A binder for this site on the 2,3-diphosphoglycerate-dependent phosphoglycerate mutase from Bacillales has to satisfy two kinds of chemistry at once. Aromatic and aliphatic side chains offer surface to bury, but they lie among charged and polar groups that need partners if they lose their water. The designs compared here were variants of a 75-residue minibinder. Every structure was predicted, and every outcome was inferred from those models, with nothing measured.

Target sequence: MLTIYLVRHGETQSNRENRLQGWKDSPLTDKGIKKAQLLGKRLSKIEFNAVYQSPIERVVKTAEYILSRRNIPTITEENLKEIGFGEWEGMTKEEVREKYKKENDNYWNAPHQYDHRPHKAEGLADFRNRVEDALKRILAENDSGNILIVTHGITIKAILAYIMDLPTEKFWDTPYIFNTSLTVFHWDGERFQFEMVDDTSHFEKDC

Starting binder, the first working design: MPRWEVQLAAPAVLPAFLRSGLYERFDGDLDAMAEEAYRRFGSKFPEVPAEELRRQIRALLEIWAAEGGERPGFS

A model of the two together, with the target as the first chain:
């Protein structure tokens, strides 16, 4: 049985400013760093076979803070990148809503009708396909033990949508995922089983 | 309807409630927000005991507010 520890990167400057990131990056905040370190303490006694991470710097840095000085094989997986937002990247939620009203409304309210082409973004179908491919490959490479996956919020939702067998029109019925929250699930070669979803018990209340 | 574990119910209710925009009307009243979120979206998860689902939604809303109240869909 394989156990998967799934983590969203820490809070970034863009998260704090309500800006879409996609493939565009920004630094982790002090709060984001602290919470990654708290998660690292929580995970310190777990023996990981490998760590899989998105190539994007906010994920790479989050994984570094989680692992601290642990020497675990770390594999960069290109297909774990966030959904590409194209011209929306760097814009605030309000700017997108004002300038791309139809595309924004469909993205959130009718994702199966979302048109990514006007802003040169990544389509939801292609995004789902590459994330599902990455997960299947990771599962095939690991028979048993524990692995850590560090990635992005919408990428985690795509993993959950795959496990939950959700069609694209229900993509946003997936759980809310806080920065540096912990999701843990098991894979036995046939079935997934959740142990916990979006767990934040490592957060300090004064954060 | 998701056939998956009860642990997914409360985290799934939060995005539905936040997308609705209704939370803005409660002016940060987390108890009122949790009741409205449950009332609007909790019936999607009839397998979860009502009291447990309400309690979990309330706890998630508290964390959401402490983390800056980010609207859904941003990463």
């Amino acid at each position: 049985m394989l156990t998967i520890y799934l983590v969203r990167h820490g809070e970034t400057q863009s998260n704090r400013e309500n800006r879409l990131q996609g493939w565009k990056d920004s630094p982790l905040t002090d709060k984001g760093i602290k919470k990654a370190q708290l998660l690292g303490k929580r995970l310190s006694k777990i023996e990981f076979n490998a760590v899989y991470q998105s190539p994007i710097e906010r994920v790479v840095k989050t994984a570094e803070y989680i692992l601290s000085r642990r020497n675990i094989p770390t594999i960069t997986e290109e297909n774990l990148k966030e959904i590409g937002f194209g011209e929306w990247e760097g814009m605030t939620k309000e700017e997108v809503r004002e300038k791309y009203k139809k595309e924004n409304d469909n993205y959130w309210n009718a994702p199966h009708q979302y048109d990514h082409r006007p802003h040169k973004a990544e389509g939801l179908a292609d995004f789902r396909n590459r994330v599902e491919d990455a997960l299947k490959r990771i599962l095939a490479e690991n028979d048993s033990g524990n692995i850590l996956i560090v990635t992005h919020g919408i990428t985690i939702k795509a993993i959950l949508a795959y496990i939950m067998d959700l069609p694209t029109e229900k993509f946003w019925d997936t759980p809310y995922i806080f920065n540096t929250s912990l999701t843990v699930f098991h894979w036995d070669g046939e079935r997934f089983q959740f142990e916990m979803v979006d767990d934040t018990s490592h957060f300090e209340k004064d954060c | 309807m998701p056939r998956w574990e009860v642990q997914l119910a409360a985290p799934a209710v939060l995005p539905a409630f936040l997308r609705s925009g209704l939370y803005e009307r409660f002016d940060g009243d987390l108890d009122a927000m949790a009741e409205e979120a449950y009332r609007r979206f909790g019936s999607k998860f009839p397998e979860v005991p009502a009291e447990e689902l309400r309690r979990q939604i309330r706890a998630l809303l508290e964390i959401w507010a402490a983390e800056g109240g980010e609207r859904p869909g941003f990463s």

Round 1 combined E67S in binder helix 4 with G73E in the C-terminal loop, and E67S+G73E was expected to hurt. E67 had formed salt bridges with target K31 and K35, while G73 only grazed target W108. The variant could not be placed reliably. Lost charge pairing or reduced loop flexibility may have been responsible, but the two were not separated.

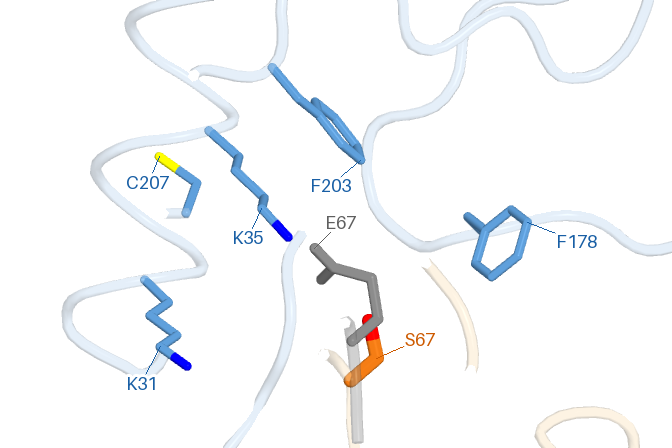
E67S near target K31, K35, F178 and F203, with the old side chain gray, the new one orange and target residues blue. Dashes in these pictures mark polar contacts in a single prediction; a bond that most other predictions lack is treated as absent in the text.

In round 2, L14H in helix 1 was also expected to hurt. Leucine had rested against target Y176, and the histidine variant had no dependable pose. A more polar side chain probably suited that aromatic surface less well.

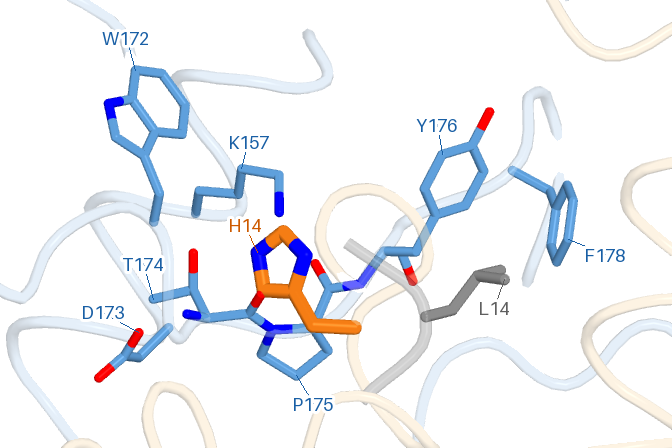
L14H laid onto the earlier design's pose, near target P175, Y176 and F178.

Round 3 brought A12R, in helix 1, which was expected to help greatly. Alanine had scarcely reached target D173, T174 and P175. Arginine lay against target M164 and P175 and hydrogen-bonded to the D173 backbone, suggesting that both its long aliphatic stem and its polar tip were useful. This variant became the working design.

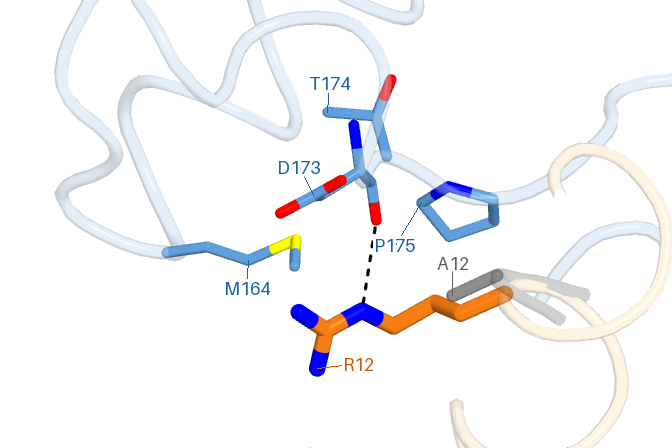
A12R beside target M164, D173, T174 and P175.

L8E+S75Q, in round 4, was expected to hurt badly. On helix 1, L8 had nestled among target M164, P175, F194 and V197, whereas the terminal S75 had no consistent partner. No trustworthy pose emerged. Placing a carboxylate in that hydrophobic patch was the likelier cause, although neither mutation was tested alone.

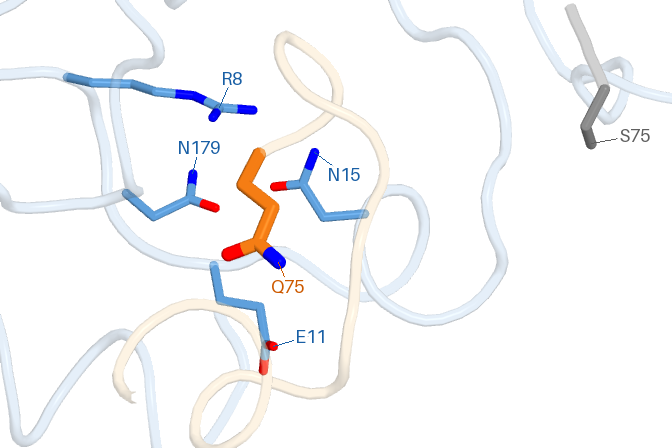
S75Q laid onto the earlier design's pose, near target R8, E11, N15 and N179.

Round 5 tried L14K, a mutation expected to hurt severely. With lysine replacing the leucine that met target Y176, the binder's placement became uncertain. As with histidine, the result suggested that this part of helix 1 needed a nonpolar surface.

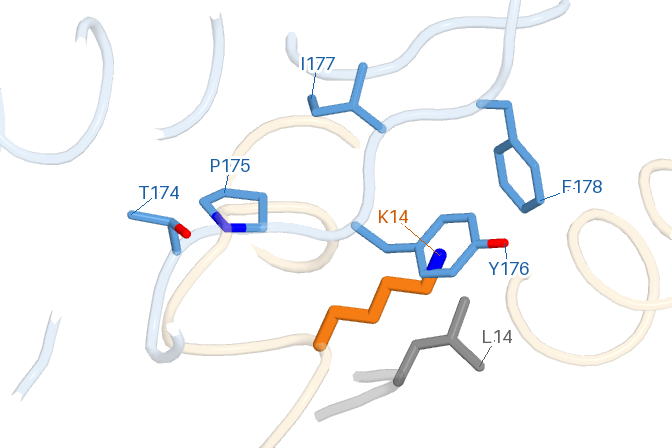
L14K laid onto the earlier design's pose, near target Y176, I177 and F178.

E67D shortened the helix 4 acid in round 6 and was expected to hurt. Glutamate had paired with target K35 and leaned on target F203. Aspartate formed salt bridges with both K31 and K35 of the target but lost F203, so the extra charge pair may not have repaid the lost packing.

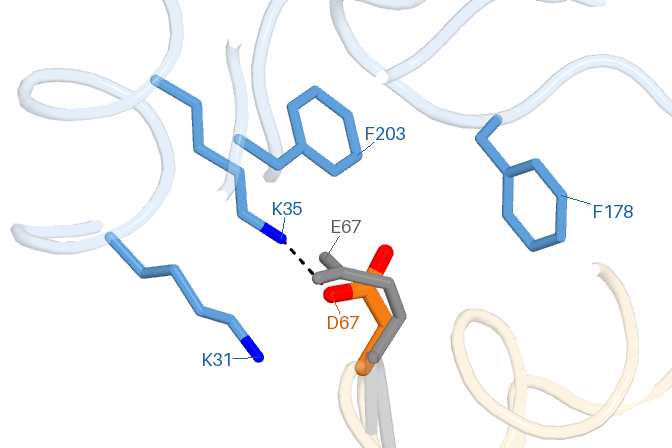
E67D beside target K31, K35, F178 and F203.

In round 7, L14V was expected to hurt as well. Valine kept no lasting contact with target Y176, although binder L60 now met target F178. Being hydrophobic was apparently not enough, and leucine's longer reach seemed to matter too. The working design still carried only A12R.

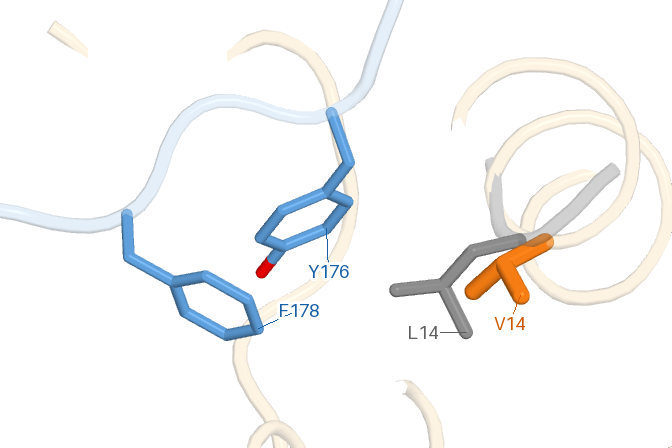
L14V beside target Y176 and F178.

Round 8 introduced P15S+F74Y, a pair expected to help substantially. In helix 1, serine kept proline's contact with target Y176 and added hydrogen bonds to target K157 and the T174 backbone. In the loop, F74 had merely brushed target W108, but tyrosine settled among target W108, G153, I154, K157, W172 and Y176, with backbone hydrogen bonds to G153 and I154.

Elsewhere, binder L14 gained target F178 and binder R71 gained target N18, while binder R19 lost its hydrogen bond to the target W172 backbone. Both mutated positions made new contacts, so neither could take sole credit. Both mutations were carried forward.

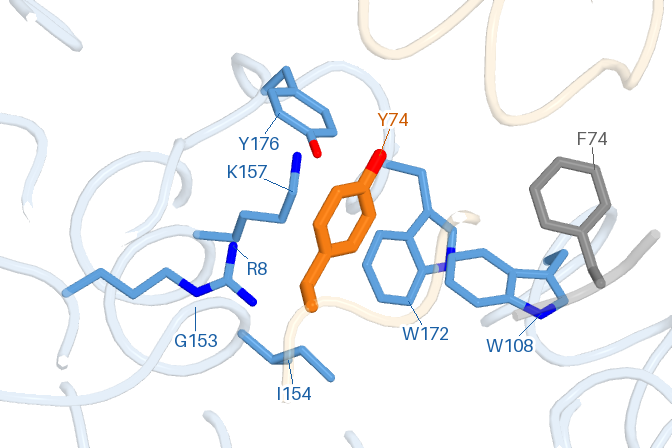
F74Y with the old binder laid onto the new pose, among target W108, G153, I154, K157, W172 and Y176.

E67W, in round 9, was expected to hurt a great deal. Tryptophan spread across target E11, K31, K35, N179 and F203 but could not keep the salt bridge to K35. Binder S15, R71 and P72 also lost interactions with target K157, N18 and W108, respectively. The bulky ring may have shifted the binder, gaining local contact at a cost to the wider interface.

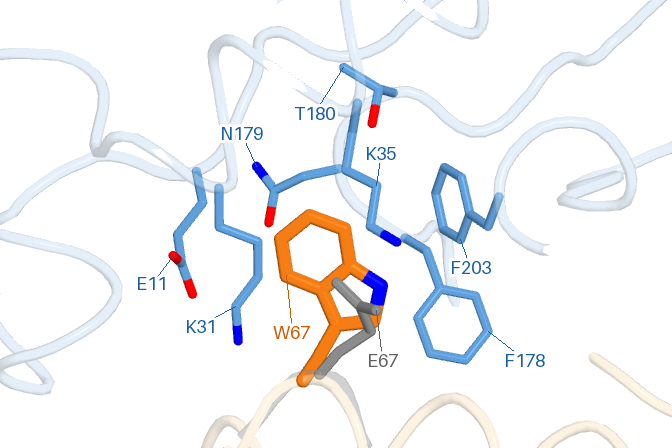
E67W among target E11, K31, K35, N179 and F203.

Round 10 altered the loop with R71K+S75T, which was expected to make little difference. Lysine retained arginine's backbone hydrogen bonds to target N18 and K93, shedding both a salt bridge with target E94 and a close approach to the like-charged target R97. Threonine kept serine's bonds to target H9 and Q21, exchanged those to R8 and N15 for one to R58, and touched E82 and F85. Binder Y74 lost its packing against target I154. Gains and losses plausibly cancelled, and the pair was not kept.

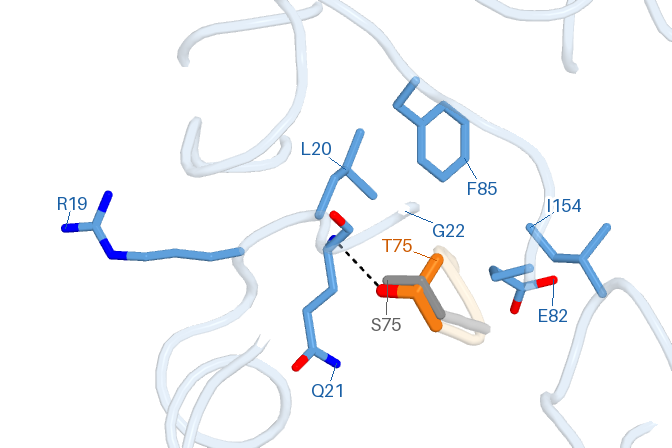
S75T near target Q21, E82, F85 and I154.

In round 11, Q7V in helix 1 was expected neither to help nor to hurt. Glutamine had touched target F194 and hydrogen-bonded to the backbone of F194 and E195. Valine instead sat against target M196 and V197, while binder P72 lost its contacts with target K93 and W108. This target strand seemed to accept either polar or nonpolar contact, and Q7 stayed.

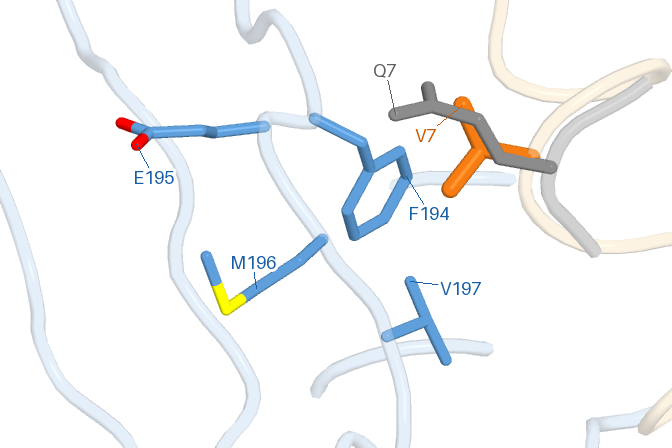
Q7V beside target F194, E195, M196 and V197.

Round 12 made the helix 1 mutation P11A, and it was expected to help. The local contacts did not explain why, since alanine, like proline, lay against target P175 and shared a backbone hydrogen bond with target Y176. Nearby, binder W4 gained a hydrogen bond to the target F194 backbone and contact with E195, and binder Q7 bonded to the target V197 backbone. Binder Y74, however, lost target W108 and its backbone bonds to G153 and I154. Removing a proline may have let the helix sit more regularly. P11A joined the working design.

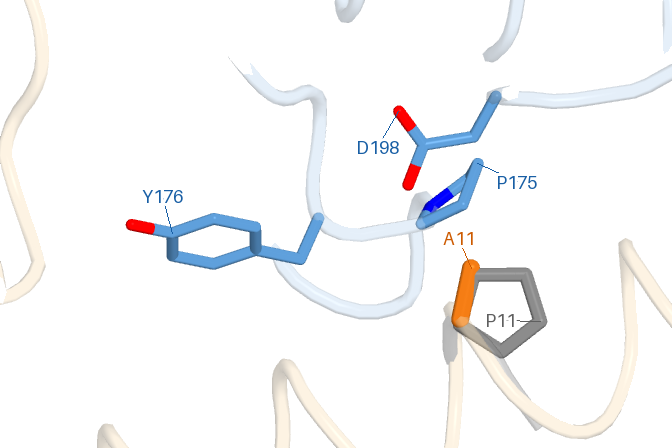
P11A near target P175, Y176 and D198.

The loop mutation E70A, in round 13, was expected to leave binding about the same. Glutamate had formed a salt bridge with target R8 and hydrogen bonds with target N15 and Y176. Alanine only skimmed target N18 and K93, and binder Y74 lost contact with target R8. These losses did not account for the outcome, though polar bonds sometimes only repay the cost of removing water. E70 was retained.

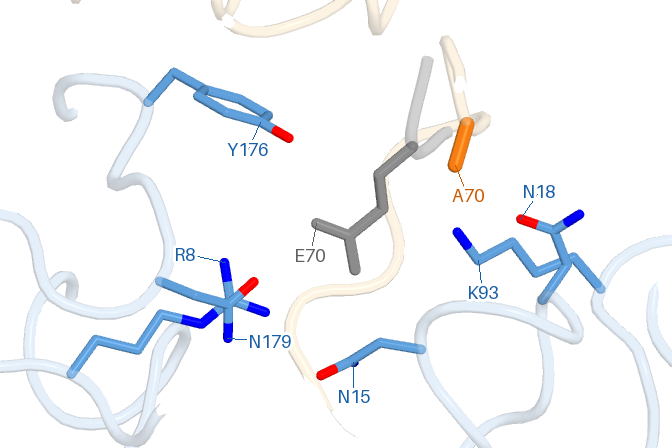
E70A near target R8, N15, N18, K93 and Y176.

Round 14 repeated E67D on the updated working design, where it was expected to have little effect. Both acids paired with target K35 and sat near the like-charged target E11. Binder R3 gained a salt bridge with target D199, and binder Q7 met target M196. Unlike in round 6, glutamate had no packing against target F203 to lose, which may explain the milder result. The mutation was not adopted.

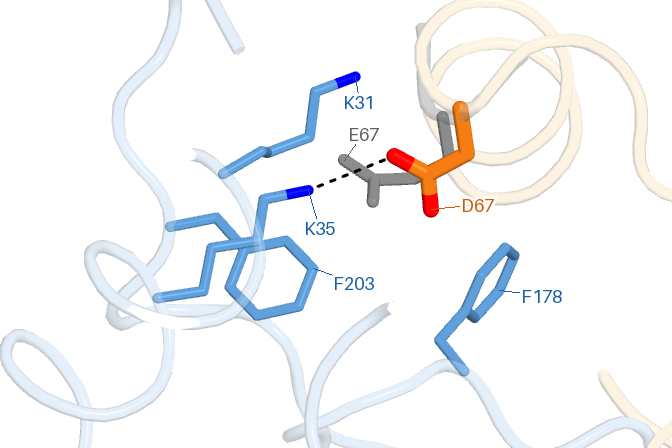
E67D with target K31, K35, F178 and F203.

In round 15, G73E alone was expected to change little. Glycine had made only glancing contact with target L20, K93 and W108. Glutamate reached target R8 and Y176, formed a salt bridge with target K157 and hydrogen-bonded to the I177 backbone, while binder R3 paired with target D199. However, binder Y74 traded target R8 and K157 for L20 and K93, and binder R71 lost its salt bridge with target E94. Neighboring loop residues appeared to compete for the same partners, and G73 remained.

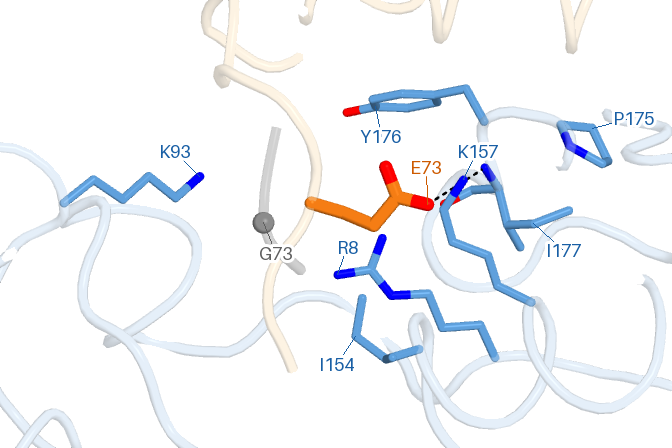
G73E near target R8, K157, Y176 and I177.

The best design overall carried P11A+A12R+P15S+F74Y. Its interface was modelled with confidence, and it was predicted to bind far better than the start.

Its sequence: MPRWEVQLAAARVLSAFLRSGLYERFDGDLDAMAEEAYRRFGSKFPEVPAEELRRQIRALLEIWAAEGGERPGYS

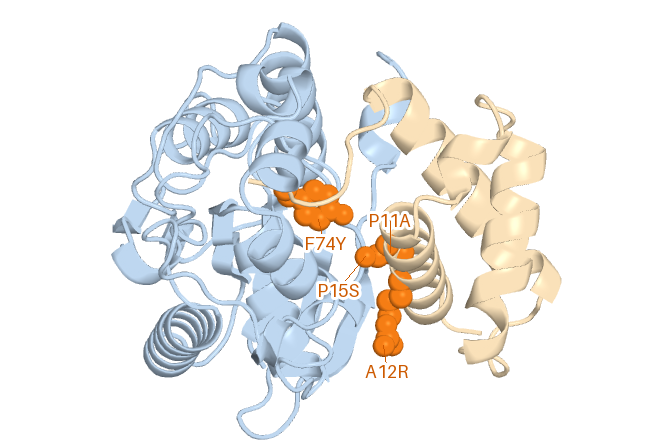
The whole final complex, with the target pale blue, the binder pale orange and side chains that differ from the start as orange spheres.

The predictions favored a binder whose helices covered the target's hydrophobic surface: W4 and L8 at the patch around target F194 and V197, and L14, L18, L60, I63 and W64 around target Y176 and F178. Along helix 1, they preferred alanine to proline at 11, and at 12 an arginine able both to pack and to reach the target backbone. Serine at 15 and tyrosine at 74 were favored as a pair. Position 67 did best with an acid facing target K35, with glutamate the safer choice.

The models argued against polar, charged or shorter replacements for L14, a bulky aromatic at 67 and, less certainly, an acid at 8. Binder positions 7, 70, 71, 73 and 75 each tolerated a substitution, but new contacts there brought no predicted gain when existing ones were given up in exchange.